How does a binder grip a surface that is both greasy and polar? The target here, a DUF433 domain-containing protein from a Chloroflexota bacterium, presents helices and loops that mix nonpolar side chains with acids, amides and hydroxyls. A partner must cover the nonpolar parts without leaving buried polar groups unpaired.

Target sequence: MPSGNQRPEFLTEHPHIIRLQGVHGGRPIVRGTGVSVQTIVALFKQNVSPEQIVEDYDGDLTFAQVYDALSYYYDHPGEIDQYLEENRAALEQGWQPPVSS

Starting binder, a 125-residue nanobody: QVQLVESGGGSVQAGGSLRLSCAASGQTLSKYNMGWFRQAPGKEREGVAALVRRTGTIYYADSVKGRFTVSLDNAKNTVYLQMNSLKPEDTALYYCAAIHERVPNFVGEDEFDYWGQGTQVTVSA

Backbone model:
């Protein structure tokens, strides 16, 4: 999957959160990175603090980006929770190629 | 940020073997779960194998189970895909991908954050 650079950005009302066509299946990502909102939310739900997330990404994410992703989640919990449930259900059924959203 | 570069692709006759490498730079692979994916011409990209970093568990697609093996070299910050008993159906562009090791559920390509550019594998009859 190519990283977005000439791909149209679809903005959200969250300044650090966008969608790129063909990236993560159009799921929301942190602008300027390859990191999805669902990744940040999954980490947060595993009790990884925003401080630890920033530290783990070692310069790839700022506090503003992480908190904006969490803010997006609380504005759109059904959307993000559905992505996480799809991921969980697929894993519990074992590895299943080809990949589907 | 982590950058992933695949290598080791090429052409081989059916029954042959290849070993693909996915070298990481920018961050250590200890922070990531890893996946191998492939895309044959005219087909959607499909999962081939996945490595759960915390447990060392490796999942394989049914179509490659018993023929492909994932291994990791921490000193070289590289994950490998050993492909044995290759078939023409294995012809594809092969990608490695990574996601933070604490994400618990990672199966499809829509879950992985970082991707390599791919390396071509061609298996002739």
């Amino acid at each position: 999957m190519p990283s977005g650079n000439q791909r149209p950005e679809f903005l959200t009302e969250h300044p650090h959160i966008i969608r790129l066509q063909g990236v993560h299946g159009g799921r929301p990502i942190v602008r300027g990175t390859g990191v999805s909102v669902q990744t940040i939310v999954a980490l947060f739900k595993q009790n990884v603090s925003p401080e630890q997330i920033v530290e783990d990404y070692d310069g790839d994410l700022t506090f503003a980006q992480v908190y904006d992703a969490l803010s997006y989640y609380y504005d759109h919990p059904g959307e993000i929770d559905q992505y996480l449930e799809e991921n969980r259900a697929a894993l519990e059924q074992g590895w299943q190629p080809p990949v589907s959203s | 940020q982590v950058q992933l570069v695949e290598s080791g692709g090429g052409s081989v006759q059916a029954g042959g073997s290849l070993r693909l490498s996915c070298a990481a730079s920018g961050q250590t692979l200890s922070k990531y779960n890893m996946g191998w994916f492939r895309q044959a011409p005219g087909k959607e990209r499909e999962g081939v194998a996945a490595l759960v970093r915390r447990t060392g568990t490796i999942y394989y697609a049914d179509s490659v189970k018993g023929r492909f093996t994932v291994s990791l070299d921490n000193a070289k910050n590289t994950v490998y895909l050993q492909m044995n008993s290759l078939k023409p159906e294995d012809t594809a562009l092969y990608y490695c991908a990574a996601i933070h090791e604490r994400v618990p559920n990672f199966v499809g390509e829509d879950e992985f954050d970082y991707w390599g550019q791919g390396t071509q594998v061609t298996v002739s009859a």

All structures and binding outcomes here are computed, and none has been checked by experiment. Residues are numbered sequentially along each chain, not by an antibody scheme. Every substitution is made in the binder and compared with the incumbent, the best design so far.

## Trial 1

Does N105S make the binder hold the target more tightly?

Prediction: No, binding is essentially unchanged. In CDR3, N105 rests against the target's R88 and L91, whereas serine lies against N87 and hydrogen-bonds to its backbone. The exchange appears even, and the starting design stays.

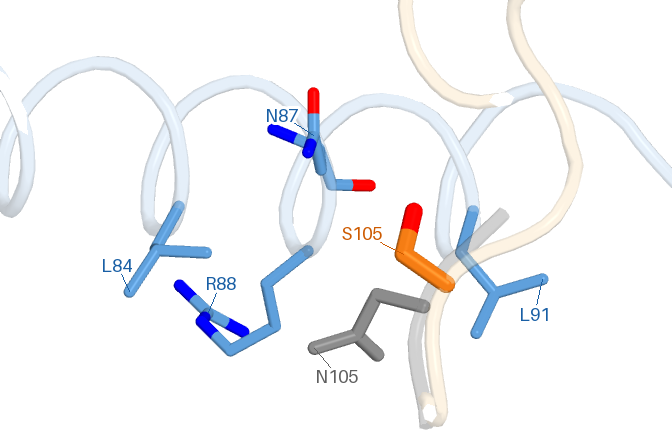
N105S beside the target's N87, R88 and L91, with the old side chain gray, the new one orange and target residues blue. Dashes in these pictures mark polar contacts in a single prediction; some don't hold up in repeat predictions, and the text doesn't count them.

## Trial 2

Is V107L worth synthesizing for tighter binding?

Prediction: Probably not; binding looks unchanged. V107 in CDR3 sits against the target's A90, L91 and W95, while leucine finds no lasting contact. That this costs so little suggests the valine's packing is dispensable.

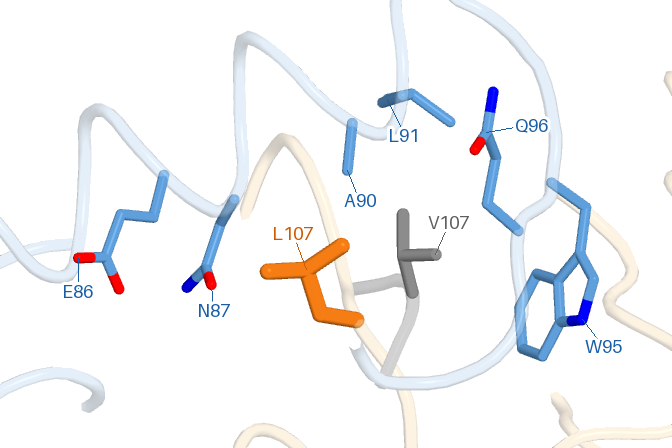
V107L near the target's A90, L91 and W95.

## Trial 3

Do P104I, F106W and F112S give better affinity than the incumbent has?

Prediction: No, poorer affinity, with no reliable binding pose. Of these CDR3 residues, P104 meets the target's Q46, F112 grazes H24 and F106 has no stable contact. Losing a rigid proline or changing the aromatics may reshape the loop.

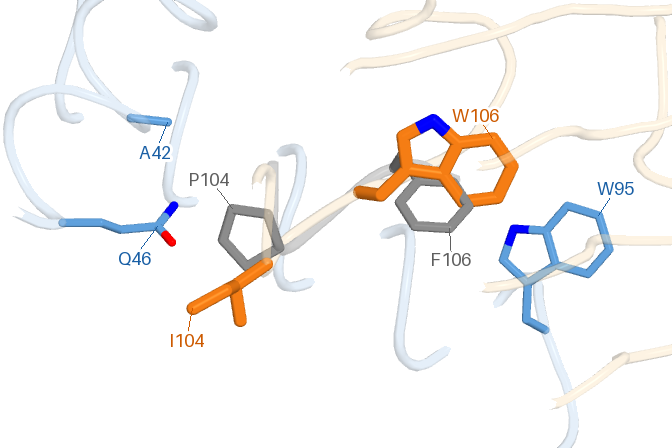
P104I and F106W with the target's A42, Q46 and W95.

## Trial 4

How do E109I, E111D and F112Y change affinity?

Prediction: They probably leave it unchanged. Binder position 109 stays off the target, and 112 still only brushes its H24. The shorter acid at 111 keeps touching the target's N87 and adds a hydrogen bond to it, without evident net benefit.

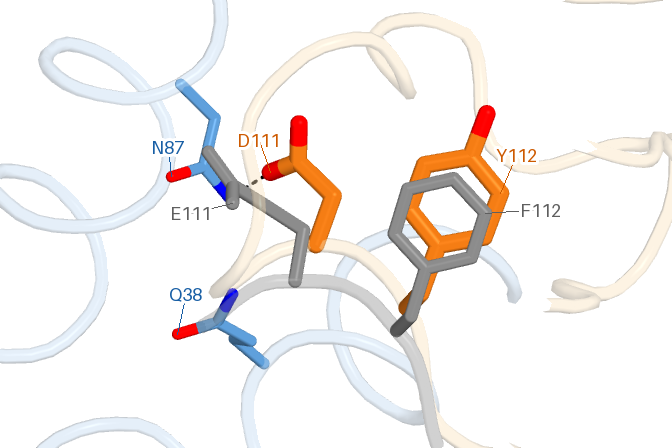
E111D and F112Y near the target's Q38 and N87.

## Trial 5

What outcome is expected from H100V, R102V and D110W?

Prediction: Binding is likely much impaired, and the pose becomes uncertain. In the incumbent, H100 lies against the target's L43 and Y57 and hydrogen-bonds to D56. R102 touches the target's V48, and D110's backbone bonds to H24 and Q38. All three polar CDR3 side chains turn hydrophobic together, so none can be blamed alone.

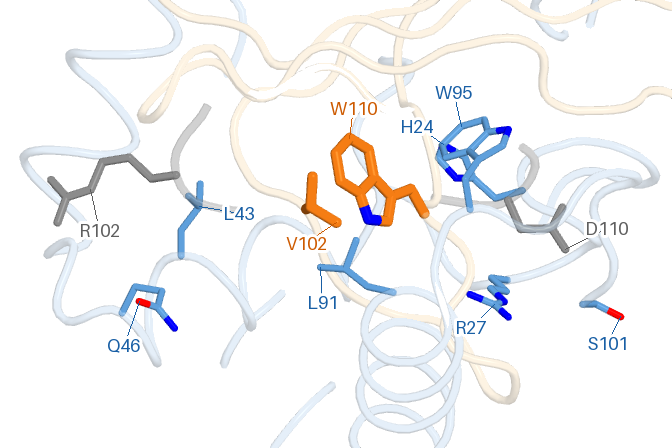
D110W and R102V laid onto the earlier design's pose, with the target's H24, R27, L43 and Q46.

## Trial 6

Does R102Y make a better, worse or equivalent binder?

Prediction: A much worse binder, with no dependable pose. R102 leans on the target's V48, close to the acidic D56. A flexible, positive side chain plausibly suits this spot better than a stiff, neutral ring, which also fits the result when valine was among the changes.

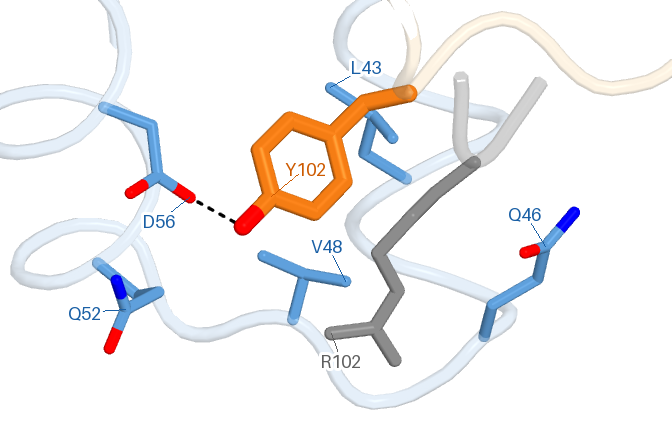
R102Y with the target's L43, V48 and D56.

## Trial 7

Does the D113V variant bind more tightly than the incumbent?

Prediction: No; binding is weaker and the pose unresolved. D113 in CDR3 nestles against the target's G34 and V35 and hydrogen-bonds to H24, S36 and T39. Valine's side chain cannot accept hydrogen bonds, which probably explains the loss.

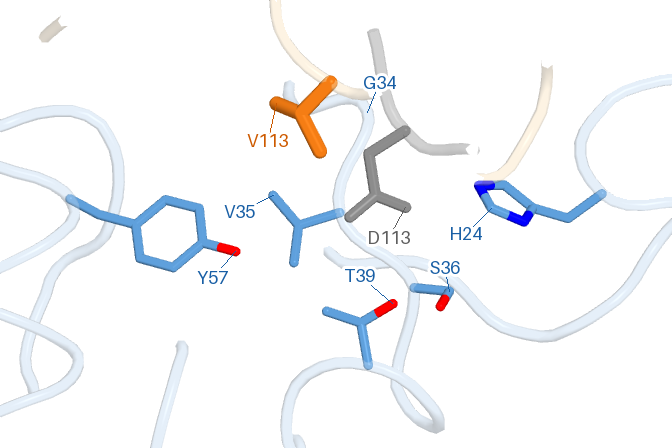
D113V with the target's H24, V35, S36 and T39.

## Trial 8

Is a variant with Y59H, V103T and P104T worth making?

Prediction: No, it probably binds far worse, and no credible pose emerges. Y59 in CDR2 lies against the target's W95, V103 covers A42 and L43, and P104 meets Q46. More polar replacements may suit these largely nonpolar contacts poorly, though their effects cannot be separated.

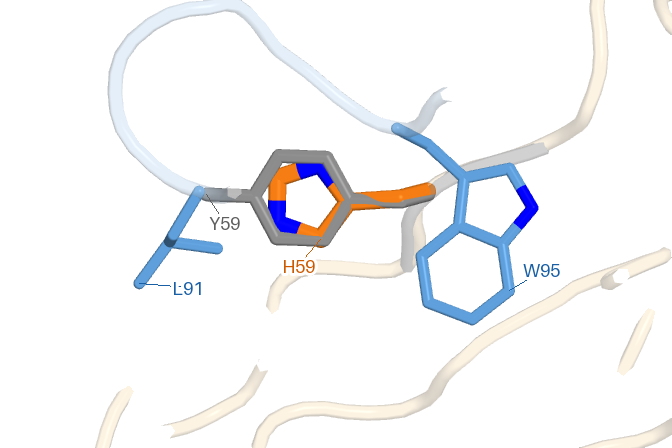
Y59H laid onto the earlier design's pose, beside the target's L91 and W95.

## Trial 9

Do P104K, F106Y and V107N improve affinity?

Prediction: No, much poorer affinity, without a trustworthy pose. Lysine replaces the proline beside the target's Q46, asparagine replaces the valine on A90, L91 and W95, and the noncontacting F106 gains a hydroxyl. Every variant lacking P104 has fared poorly, but always with other changes.

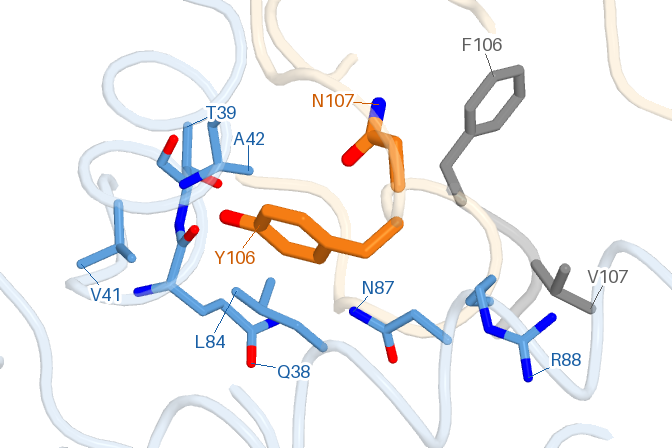
V107N and F106Y laid onto the earlier design's pose, near the target's Q38, A42, L84 and N87.

## Trial 10

What do A50V, Y59W and G108F do to affinity?

Prediction: They probably lower it sharply, leaving the pose in doubt. A50 and Y59 in CDR2 both touch the target's W95, while G108 has no persistent contact. Each replacement is larger, so crowding is a possible cause.

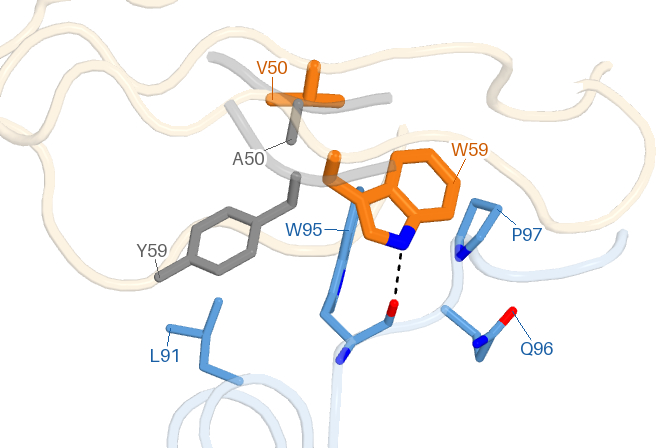
Y59W and A50V near the target's L91, W95 and P97.

## Trial 11

What is expected from N105S, F106G and V107L together?

Prediction: Binding is likely improved, and this variant becomes the incumbent. S105 gives up asparagine's contacts with the target's R88 and L91, while G106 skims N87, L91 and W95. Valine's packing at 107 gives way to a backbone hydrogen bond with the target's W95, and the binder's Y59 reaches P98.

N105S and V107L were each neutral alone, so the gain seems to need the glycine, by itself or in combination. It may let the loop settle differently.

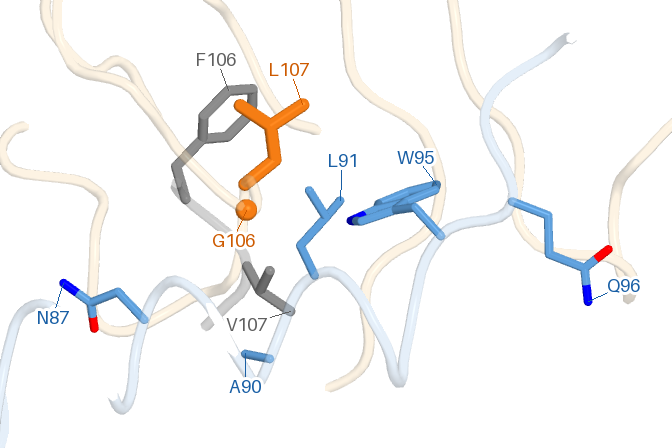
V107L and F106G with the target's N87, A90, L91 and W95.

## Trial 12

Do G106I, L107I and D110W yield a better, worse or equivalent binder?

Prediction: A far worse binder, with no convincing pose. The incumbent uses backbone hydrogen bonds here, from L107 to the target's W95 and from D110 to H24 and Q38. Branched or bulky replacements, including at the flexible G106, may disturb the loop shape those bonds require.

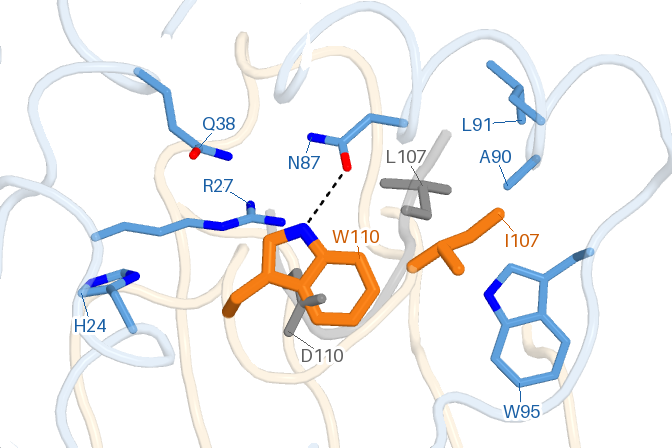
D110W and L107I with the target's H24, R27, Q38 and W95.

## Trial 13

Does E101W tighten binding?

Prediction: Yes, it binds more tightly, and W101 is carried forward. Neither residue at this CDR3 position makes steady contact with the target, so contacts do not explain the gain. Tryptophan might support the loop, or removing a negative charge might help near an acidic surface.

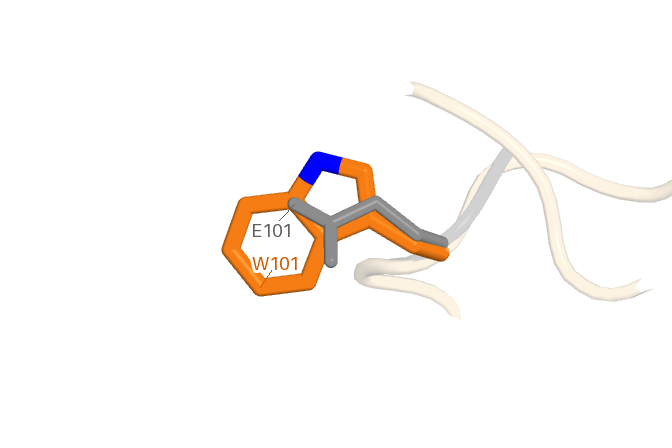
E101W, with no target residue close enough to be drawn.

## Trial 14

Is G108I worth synthesizing?

Prediction: No, it probably binds much worse. Isoleucine reaches the target's A90, which glycine did not steadily touch. Elsewhere, the binder's Q27 loses its hydrogen bond to the target's Y57 backbone, and Y114 leaves G34. The loop may need glycine's small size or backbone freedom, consistent with trial 10.

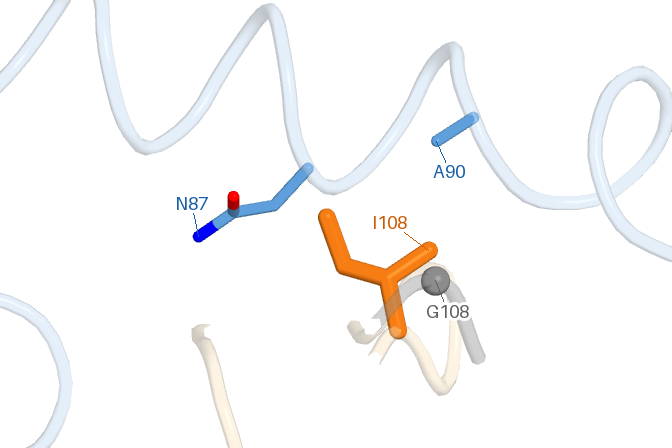
G108I beside the target's N87 and A90.

## Trial 15

Does V103L give better affinity than the incumbent has?

Prediction: Yes, better affinity, making this the new incumbent. Leucine keeps valine's contacts with the target's A42 and L43 and extends to T39, apparently filling the helical surface more fully.

The binder's R102 now touches the target's L43 and forms a salt bridge with D56. K31 in CDR1 trades its bond to the target's D56 backbone for a salt bridge with D58, while P104 slips off Q46.

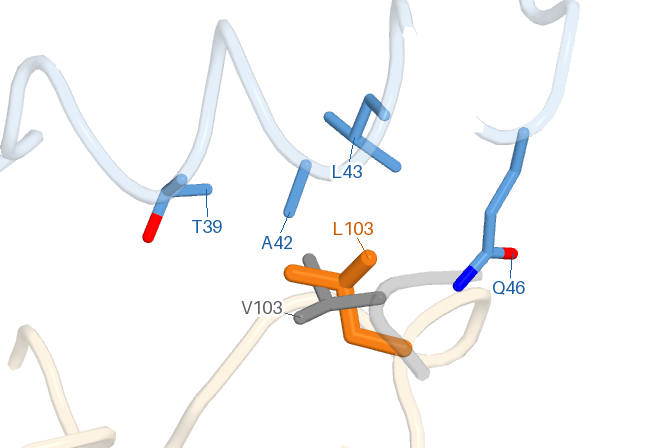
V103L with the target's T39, A42, L43 and Q46.

## Trial 16

How does D113E change affinity?

Prediction: It probably lowers it greatly, and no reliable pose remains. D113 sits against the target's V35 and hydrogen-bonds to S36 and T39. Glutamate keeps the charge but adds a carbon. Taken with D113V, this suggests the site needs both the carboxylate and its short reach.

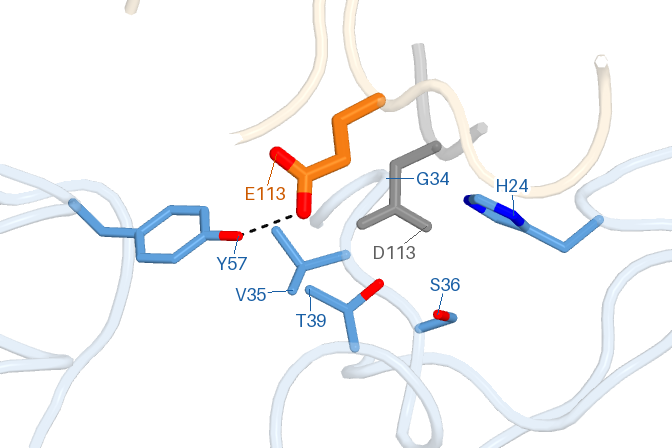
D113E with the target's V35, S36 and T39.

## Trial 17

What should be expected of Y59K, L103Y and E111D?

Prediction: Binding is likely much impaired. K59 still touches the target's W95, and D111 adds a hydrogen bond to N87. Y103 keeps the target's T39 and A42, swaps L43 for L84, and hydrogen-bonds to Q38 and N87.

However, K31 loses its salt bridge to the target's D58, and R102 leaves L43. E111D was tolerated in trial 4, so suspicion falls on the other two substitutions.

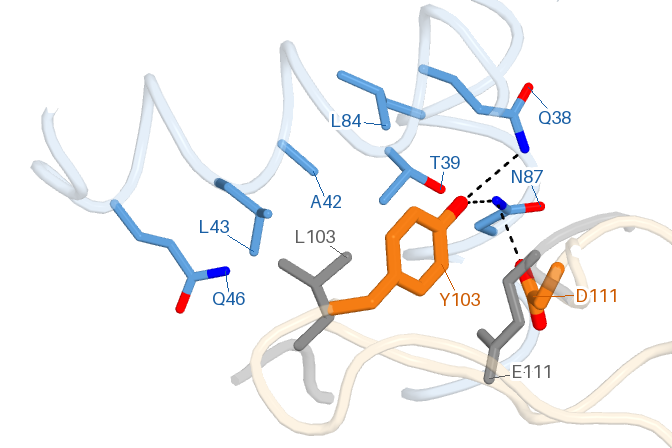
L103Y and E111D with the target's Q38, T39, A42, L84 and N87.

## Trial 18

Do G108T, E111I and D113L make a better, worse or equivalent binder?

Prediction: A much worse binder, whose pose is uncertain. In the incumbent, G108 grazes the target's A90, E111 meets N87, and D113 bonds to S36 and T39. Single substitutions at 108 and 113 were already harmful, so either position could account for this.

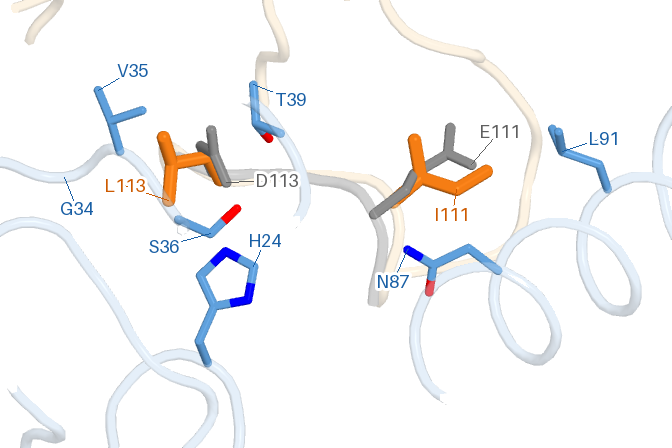
D113L and E111I laid onto the earlier design's pose, with the target's V35, S36, T39 and N87.

## What does this target want?

The best design comes from trial 15 and carries E101W, V103L, N105S, F106G and V107L. It is predicted to bind far better than the start, with a confidently modelled interface.

Final sequence: QVQLVESGGGSVQAGGSLRLSCAASGQTLSKYNMGWFRQAPGKEREGVAALVRRTGTIYYADSVKGRFTVSLDNAKNTVYLQMNSLKPEDTALYYCAAIHWRLPSGLGEDEFDYWGQGTQVTVSA

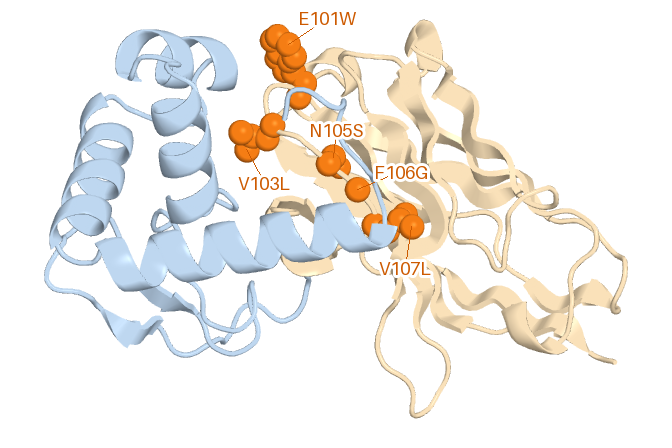
The final complex, with the target pale blue, the binder pale orange and side chains that differ from the start as orange spheres.

The predictions favor an interface carried mainly by CDR3. They prefer leucine at binder position 103, over the target's T39, A42 and L43, and aspartate at 113, bonding to S36 and T39. Arginine suits 102, where it joins H100 in engaging the target's L43 and D56.

Around that core, the binder's K31 pairs with the target's D58, D110 with R27, and Q1 and Q27 with D60, while Y59 covers W95. These roles are modelled but untested by single substitutions. Tryptophan at 101, glycine at 108 and the S105, G106 and L107 combination are also favored, perhaps for shaping the loop.

The predictions argue against lengthening D113 or making it nonpolar, putting tyrosine at 102, and adding bulk at 108. Replacing P104 or D110 also looks risky, although both were changed only alongside other residues. A new local contact is a poor bargain when it comes with lost interactions elsewhere.